# Refining a minibinder against a DUF1643 domain

A tryptophan, with its broad aromatic ring, sits in a loop just past the end of a β-strand in a DUF1643 domain-containing protein from the Terrabacteria group. That strand and its neighboring helices form the site for an 87-residue minibinder. The structures here are computed, not measured, and every effect on binding is a judgment drawn from how a prediction model rates the interface.

Target sequence: MNNKITGARIPYPKGEEPNLSIPETYNEYYRILLGRIGTNPLVTVCMNPSTANEKYSDKTANRIINVSKKLGYDGWVIVNVYPERATKAIDLDAFNPDLSELNVQSVKNFLLDNGFKEVWGAWGNQNIHP

Starting binder: MKNKLYILRFPSEKSDKKSPKAIFPFAPGGLPVGVGIRAEDSEDLFNVLLKSLKIAIELMKIKDPKEREEYLKELEEKGEIEIEEVN

Backbone model:
């Protein structure tokens, strides 16, 4: 069914479906981690998560996935400065310090637990939708 | 547009051997559009990531390109960063 109500469902490239997601199932408010971990994934940081989740991708995630493949990484991971999804971040006067602290600690633990020594930040785009 | 690349080094107070560094692509007017970080270990990576993000966020809050330039200059004068342009 091709539904135009809210957004398009964008598939992940075949074989690039995520095997890492915090939270494990989609909610509309926040995302902390999303990716497909391998031995040497491309680890990136964005400002806010867009719409991508464990089932459906978005333009930003697919761009990151394509770069990871082109540069020879065997996976991809996206973390964020702010955990709130971009549409919710616009509405924020904000005050969710507990979620922000959880996000920071989750990112820190992720980097340390896996021994990563490299990360890329990507945030300067005038977003199309994030 | 102009592809300016800068290396920002973050000198350590507890001085190890090599300062961790961040590579920033800048859009015109001194606005950072991303960052690449490589460090000796994951703790340094995380610390440089936090410092780099703070700098990027502060630059995004500043609207005047000259004030962005002054902000970076102040950080350099304080010894918080060392800046090198990559050509």
């Amino acid at each position: 069914m091709n539904n135009k109500i809210t957004g398009a469902r964008i598939p992940y490239p075949k074989g690039e479906e995520p095997n890492l997601s915090i939270p494990e199932t989609y909610n509309e408010y926040y995302r902390i981690l999303l990716g497909r971990i391998g031995t040497n994934p491309l680890v990136t940081v964005c400002m806010n998560p867009s719409t991508a989740n464990e089932k459906y991708s978005d333009k930003t995630a697919n761009r990151i996935i394509n770069v990871s493949k082109k540069l020879g990484y065997d996976g991809w991971v996206i973390v964020n400065v702010y955990p709130e999804r971009a549409t919710k971040a616009i509405d924020l006067d904000a005050f969710n310090p507990d979620l922000s602290e959880l996000n920071v600690q989750s990112v820190k633990n992720f980097l340390l637990d896996n021994g990563f020594k490299e990360v890329w930040g990507a945030w300067g785009n005038q977003n199309i939708h994030p | 547009m102009k592809n300016k690349l800068y290396i920002l080094r973050f000198p350590s107070e507890k001085s190890d051997k090599k300062s961790p560094k961040a590579i920033f692509p800048f859009a015109p007017g001194g606005l950072p559009v991303g960052v690449g970080i490589r460090a000796e270990d994951s703790e340094d990576l995380f610390n440089v990531l936090l410092k780099s993000l703070k700098i990027a966020i502060e630059l995004m809050k500043i609207k005047d390109p000259k004030e962005r330039e002054e902000y970076l200059k102040e950080l350099e004068e304080k010894g918080e960063i060392e800046i090198e342009e990559v050509n």

The tryptophan is the target's W123. The binder's fourth strand and flanking residues run alongside it and the preceding target strand, pairing backbone to backbone, while the binder's first helix lays side chains across the adjacent surface. Each design is made from, and compared with, the best one so far, called the reference. All changes are in the binder.

## S42->N

With S42->N, predicted affinity falls sharply. In the first helix, S42 hydrogen-bonds to the backbone of the target's L111, G115 and F116 and rests against L112 and G115. With asparagine, the model cannot place the binder reliably. The longer amide probably does not fit where a small hydroxyl does.

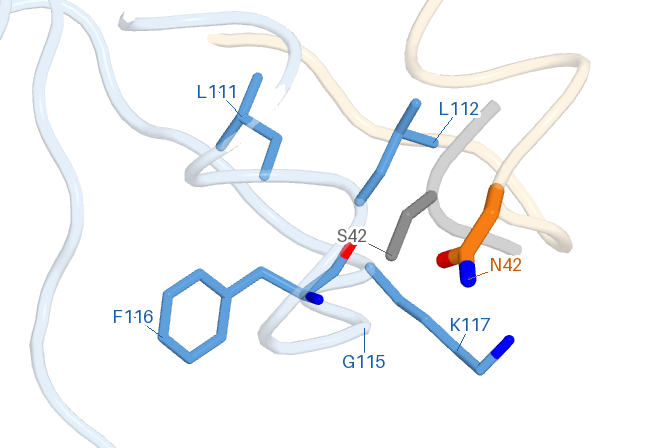
S42->N near the target's L111, G115 and F116, with the old side chain gray, the new one orange and target residues blue. These views use one predicted model apiece and draw its polar contacts as dashes; some don't hold up in repeat predictions, and the text doesn't count them.

## F24->I

F24->I is predicted to boost binding. Neither residue keeps a steady contact with the target from this spot in the second strand, so the contacts do not explain the gain. Isoleucine favors β-strands and may help the binder's own fold. This design becomes the reference.

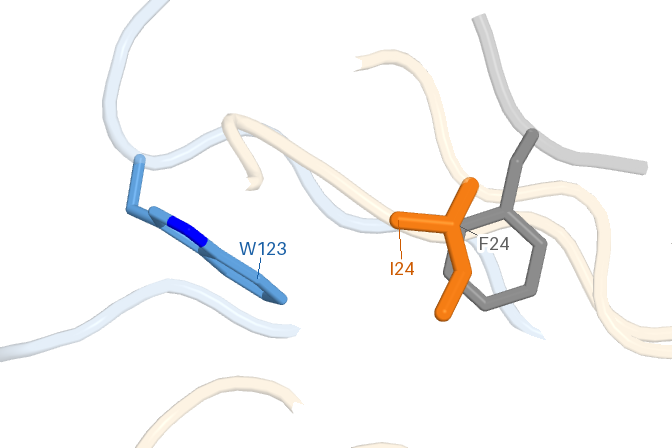
F24->I, with the target's W123.

## R38->Q

Computed binding goes down with R38->Q. From the fourth strand, R38 forms a salt bridge with the target's E118, whereas neutral glutamine only grazes K117 and E118. Losing the positive charge beside an acidic residue is the likely cost, and arginine stays.

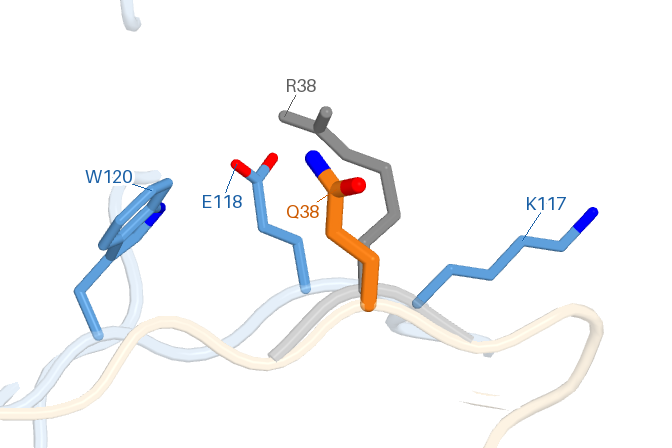
R38->Q beside the target's K117, E118 and W120.

## A56->W

A56->W weakens the modelled interaction. Both side chains lean from the first helix onto the target's W123. With tryptophan, binder V35 and L49 pick up packing, but P32 and V33 lose their hydrogen bonds to W123, and S42 loses its bond to G115. The bulky ring may pry the backbones apart, and the change is dropped.

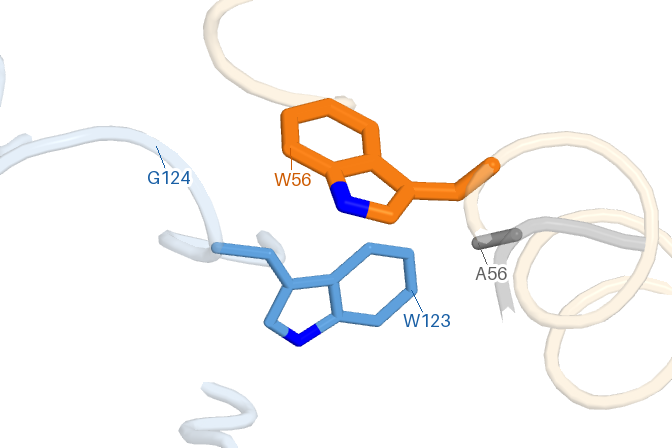
A56->W, with the target's W123 and G124.

## P11->K, V35->P and I57->L

Together, P11->K, V35->P and I57->L are predicted to diminish binding greatly. V35 pairs with the backbone of the target's G121 and packs against W123; proline merely brushes W120. The binder shifts, P32 and V33 lose their bonds to W123, and helix position 57 trades the target's V81 for F95. Loop position 11 has no lasting contact either way. Proline lacks the backbone NH used in strand pairing, making it the main suspect, though it is not tested alone.

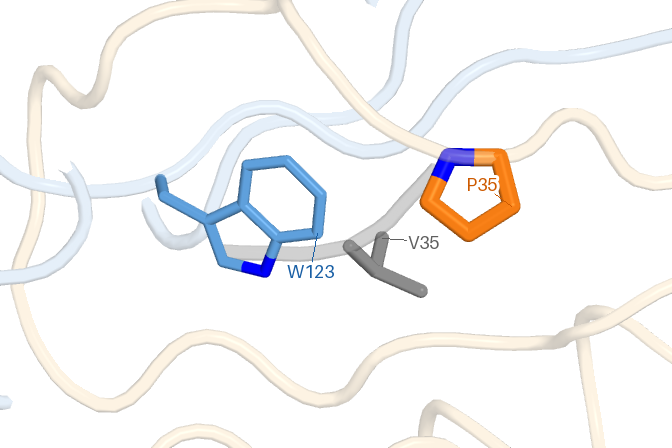
V35->P near the target's W123, with the old binder laid onto the new pose.

## A56->L

Predicted affinity holds about steady with A56->L. Leucine touches the target's W123 as alanine does, while binder L53 loses that contact and L49 loses the target's V119. The position seems to accept moderate bulk without profiting from it, so alanine stays.

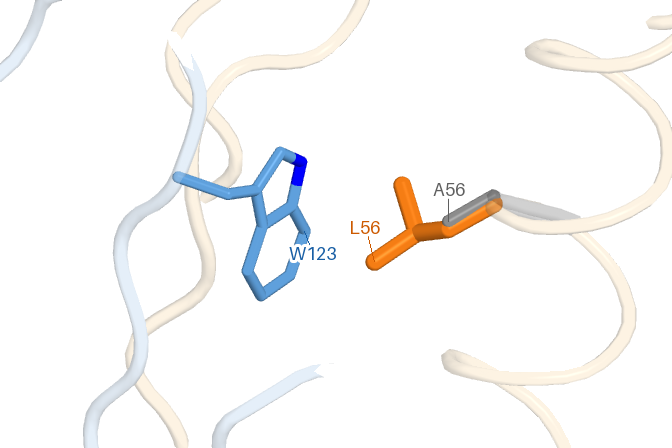
A56->L next to the target's W123.

## S42->A and L45->V

Combining S42->A with L45->V makes the modelled interaction much weaker. Alanine still sits against the target's L112 and G115 but has no hydroxyl for hydrogen bonding. Farther along the helix, L45 spans the target's L111 and F116 through V119, while the shorter valine reaches only K117 and V119. Either loss could matter, and neither change is kept.

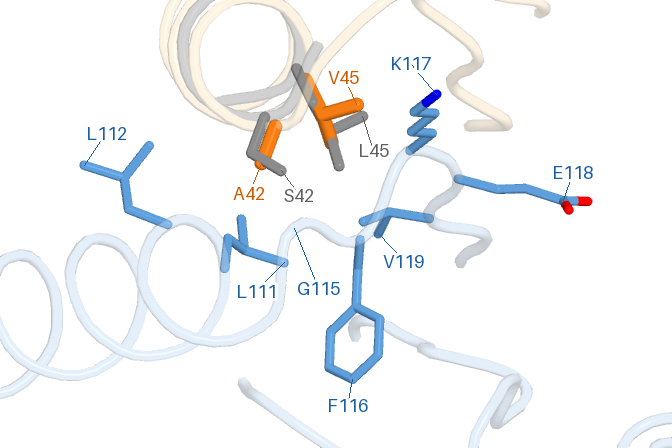
S42->A and L45->V, with the target's L111, L112 and G115 through V119.

## L45->R

L45->R sends computed binding far down. Leucine nestles among the target's L111, F116 and V119, but arginine yields no dependable pose. A long, charged side chain is presumably a poor match for this greasy hollow.

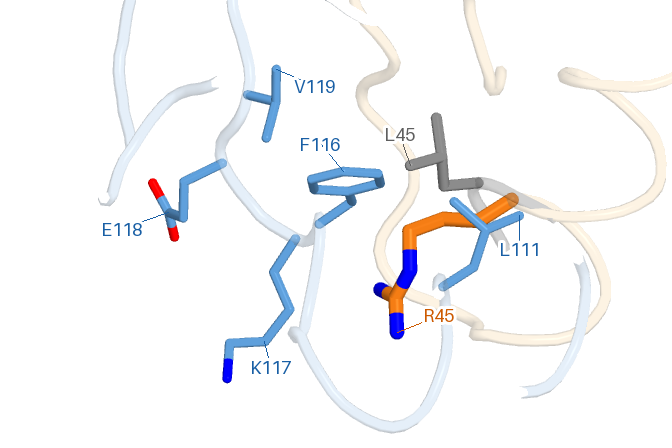
L45->R among the target's L111 and F116 through V119.

## P32->V, R38->A and D41->R

Predicted affinity drops steeply with P32->V, R38->A and D41->R. In the reference, P32 in the third strand hydrogen-bonds through its backbone to the target's W123, R38 pairs with E118, and loop residue D41 skims F116 and K117. The new design has no trustworthy placement. It removes a salt bridge and may bring a positive charge near K117, but these effects cannot be separated.

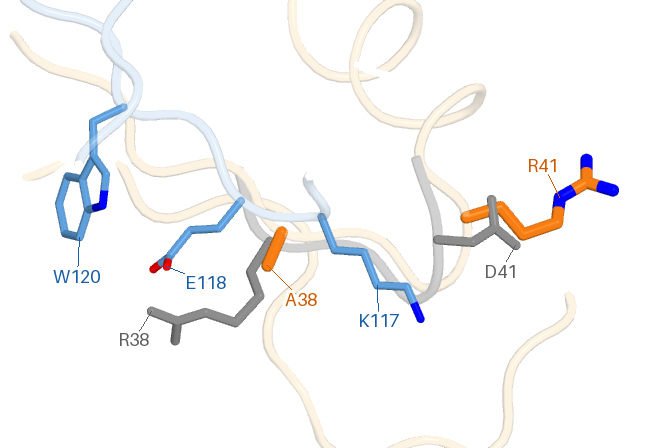
R38->A and D41->R, with the target's K117, E118 and W120.

## V35->L, G36->H and R38->K

With V35->L, G36->H and R38->K, all in the fourth strand, predicted affinity rises. Leucine keeps the backbone bond to the target's G121 and the packing on W123, and adds packing on W120 and G121. Where glycine hardly meets the target, histidine hydrogen-bonds to E118 and lies against E118 and W120. Lysine gives up the salt bridge but remains positive.

The added contacts plausibly outweigh the lost ones, though no single change can be credited. All three enter the reference.

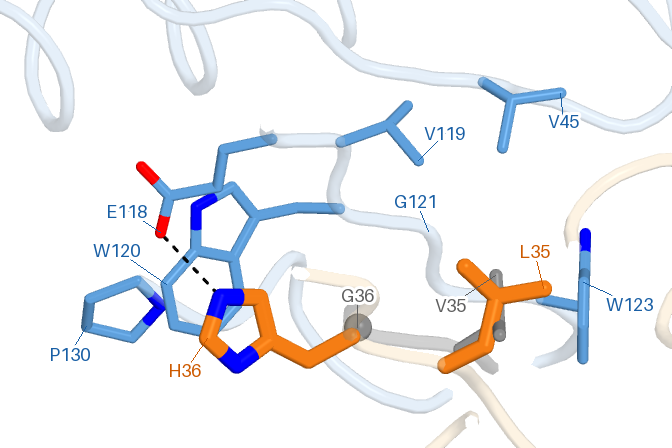
V35->L and G36->H, with the target's E118, W120, G121 and W123.

## L35->F

The modelled interaction gets much weaker with L35->F. Phenylalanine keeps the backbone bond and still touches the target's W120, G121 and W123, and binder L49 even gains the target's V45. The contacts leave the loss unexplained, though a rigid ring may fit less comfortably than leucine, which stays.

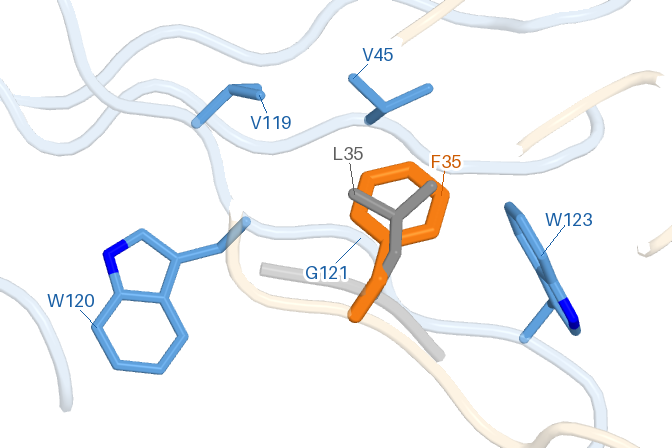
L35->F beside the target's W120, G121 and W123.

## L35->N and A39->W

Pairing L35->N with A39->W is predicted to diminish binding severely, and the model settles on no clear pose. Asparagine replaces a hydrophobic contact to the target's tryptophans with a polar amide. Tryptophan adds bulk in the loop where A39 bonds to the backbone of the target's K117. Either might disrupt the pairing.

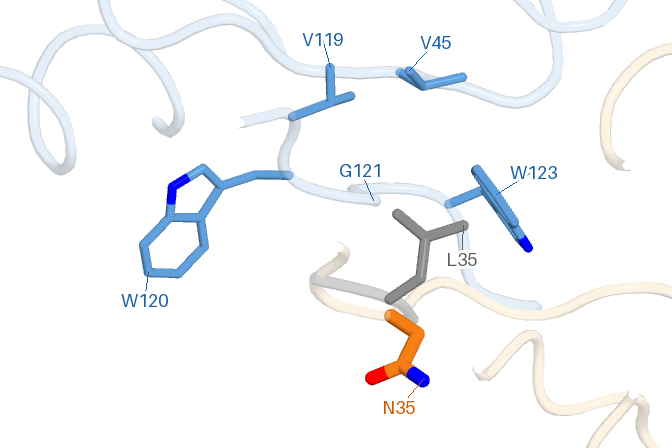
L35->N, with the target's V119, W120, G121 and W123.

## L35->F, S42->P and E77->K

Computed binding goes down with L35->F, S42->P and E77->K. Phenylalanine again keeps leucine's contacts. Proline packs against the target's L112, G115 and F116 without serine's hydrogen bonds, and position 77 in the second helix makes no steady contact before or after. The loss is milder than with L35->F alone, suggesting that serine's bonds are not indispensable in every setting. The reference stands.

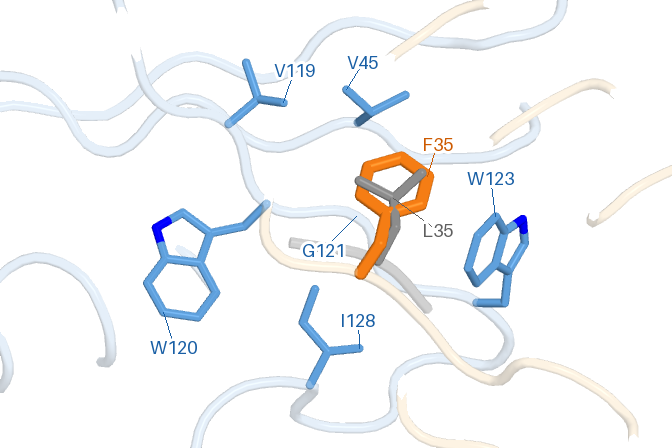
L35->F, with the target's W120, G121, W123 and I128.

## F46->K

F46->K brings a large fall in predicted affinity. From the first helix, F46 covers the target's V104, K108 and L111, while lysine touches only K108. Binder L35 also loses packing, and S42 loses its bond to G115. Lysine probably covers this nonpolar patch poorly and puts like charges together.

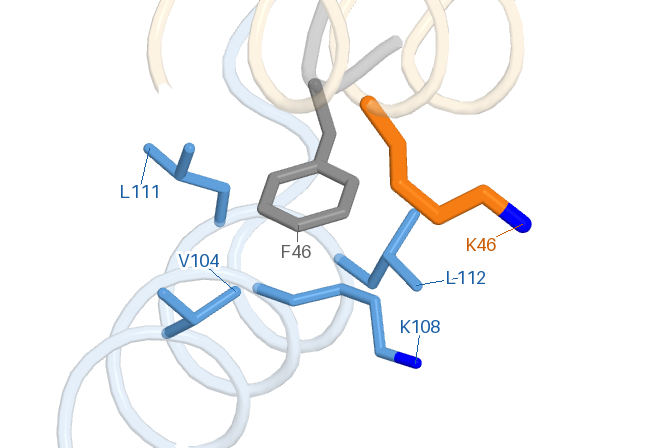
F46->K facing the target's V104, K108, L111 and L112.

## L49->E and L53->A

The modelled interaction gets stronger with L49->E and L53->A, both in the first helix. L49 only skirts the target, whereas glutamate packs against the target's V45. Alanine keeps V81 but lets go of W123. Binder P32 now packs on W123 and V33 gains packing and a backbone bond with G124, although L35 loses its packing on W120 and G121.

A smaller residue at 53 may let the region around W123 settle, but the changes are only tested together. Both join the reference.

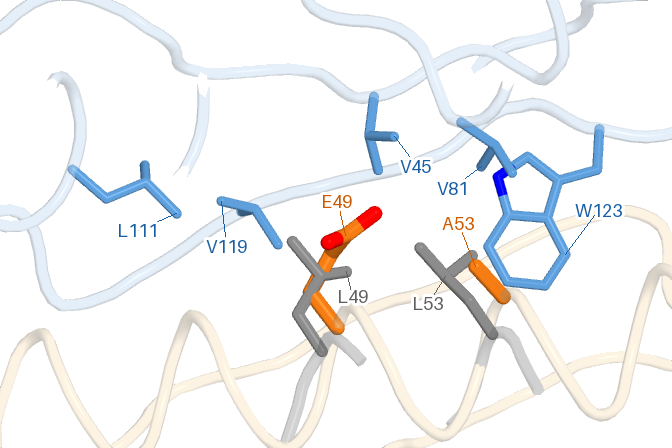
L49->E and L53->A, with the target's V45, V81 and W123.

## H36->M, S42->M and F46->I

H36->M, S42->M and F46->I together lower computed binding drastically, leaving the binder's position uncertain. The methionines remove the polar groups that bond to the target's E118 and to the backbone around G115, and isoleucine offers less surface for V104, K108 and L111. The blame cannot be apportioned.

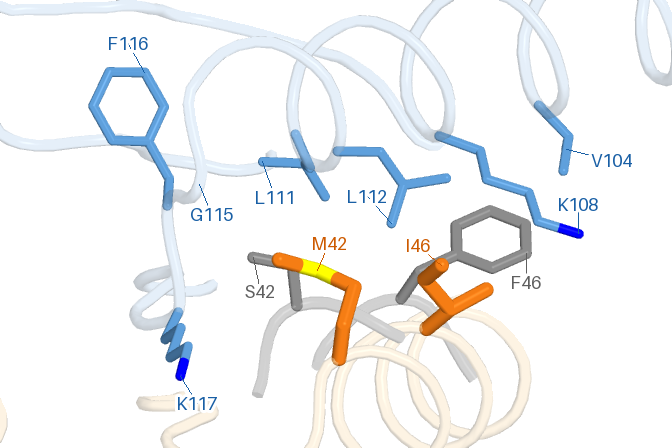
S42->M and F46->I, with the target's V104, K108, L111 and G115.

## K38->E

Predicted affinity plunges with K38->E. In the reference, lysine lies against the target's E118; glutamate puts a negative charge beside it. Binder V33 loses its hold on G124, and I37 its packing on V119. Repulsion is the likely cause, consistent with the smaller loss when neutral glutamine replaces arginine here.

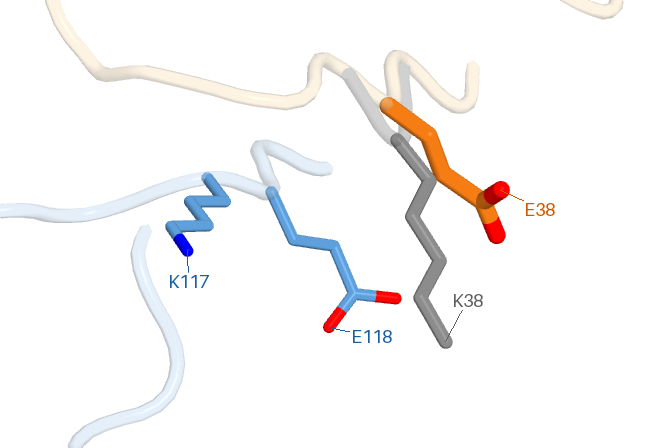
K38->E near the target's K117 and E118.

## F26->L

F26->L is predicted to diminish binding. Neither side chain at this second-strand position contacts the target consistently, so the interface offers no explanation. The ring may support the binder's own structure, and it is retained.

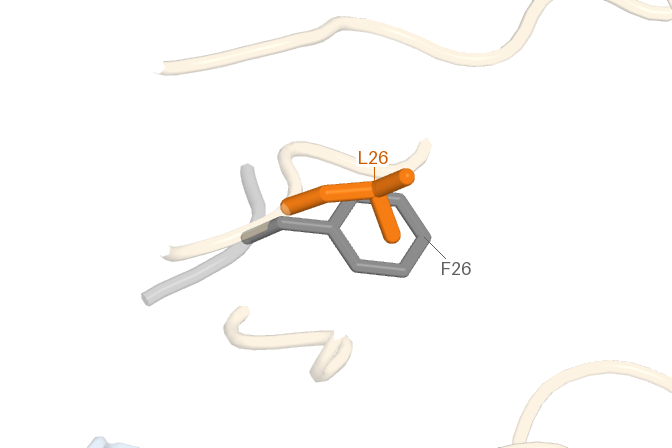
F26->L, with no target residue close enough to be drawn.

## L35->F, S42->P and A56->G

With L35->F, S42->P and A56->G, computed binding goes down heavily and no convincing pose emerges. Positions 35 and 56 both touch the target's W123 in the reference, and proline removes serine's hydroxyl. Glycine strips away a methyl group and may loosen the helix, but its share cannot be isolated.

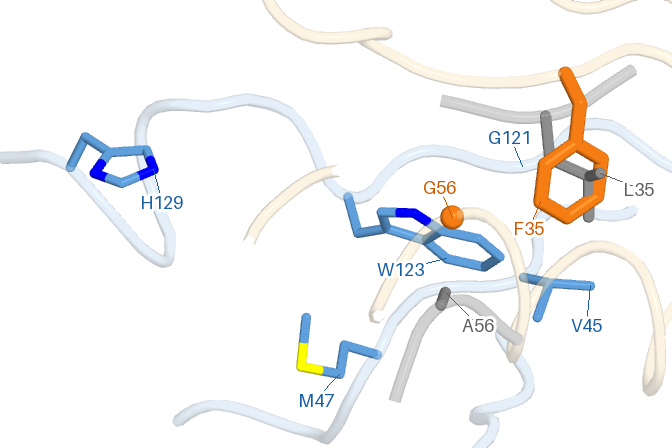
L35->F and A56->G, with the target's M47, G121 and W123.

## The resulting binder

The best design carries F24->I, V35->L, G36->H, R38->K, L49->E and L53->A. Its predicted affinity is far above that of the starting binder, and its interface is modelled with confidence.

Final binder: MKNKLYILRFPSEKSDKKSPKAIIPFAPGGLPVGLHIKAEDSEDLFNVELKSAKIAIELMKIKDPKEREEYLKELEEKGEIEIEEVN

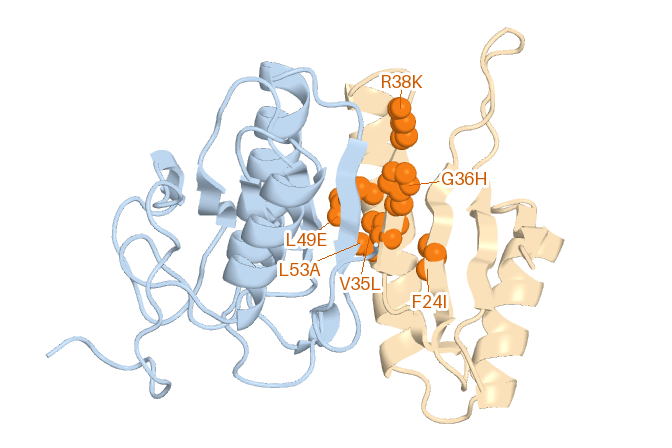
The whole final complex, with the target pale blue, the binder pale orange and side chains that differ from the start as orange spheres.

## What this target wants from a binder

The predictions favor an unbroken backbone pairing, in which binder V33, L35, I37 and A39 bond to the target between K117 and G124. Position 35 does best with an aliphatic side chain such as leucine or valine; designs with phenylalanine, proline or asparagine there all fare worse. Beside the target's E118, the best design has a hydrogen-bonding histidine at 36 and a positive residue at 38, where an acid should be avoided.

On the first helix, the predictions favor a small serine at 42 against the target's backbone, with hydrophobic L45 and F46 covering the patch around L111. Positive charges at 45 or 46 are costly. E49 and A53 are favored as a pair, and position 56, next to the target's W123, accepts alanine or leucine better than tryptophan. L50, I57 and M60 complete the packing against the target's V104, V81, I90 and M47. Even without steady target contact, the second strand matters to predicted binding, which favors isoleucine at 24 and phenylalanine at 26.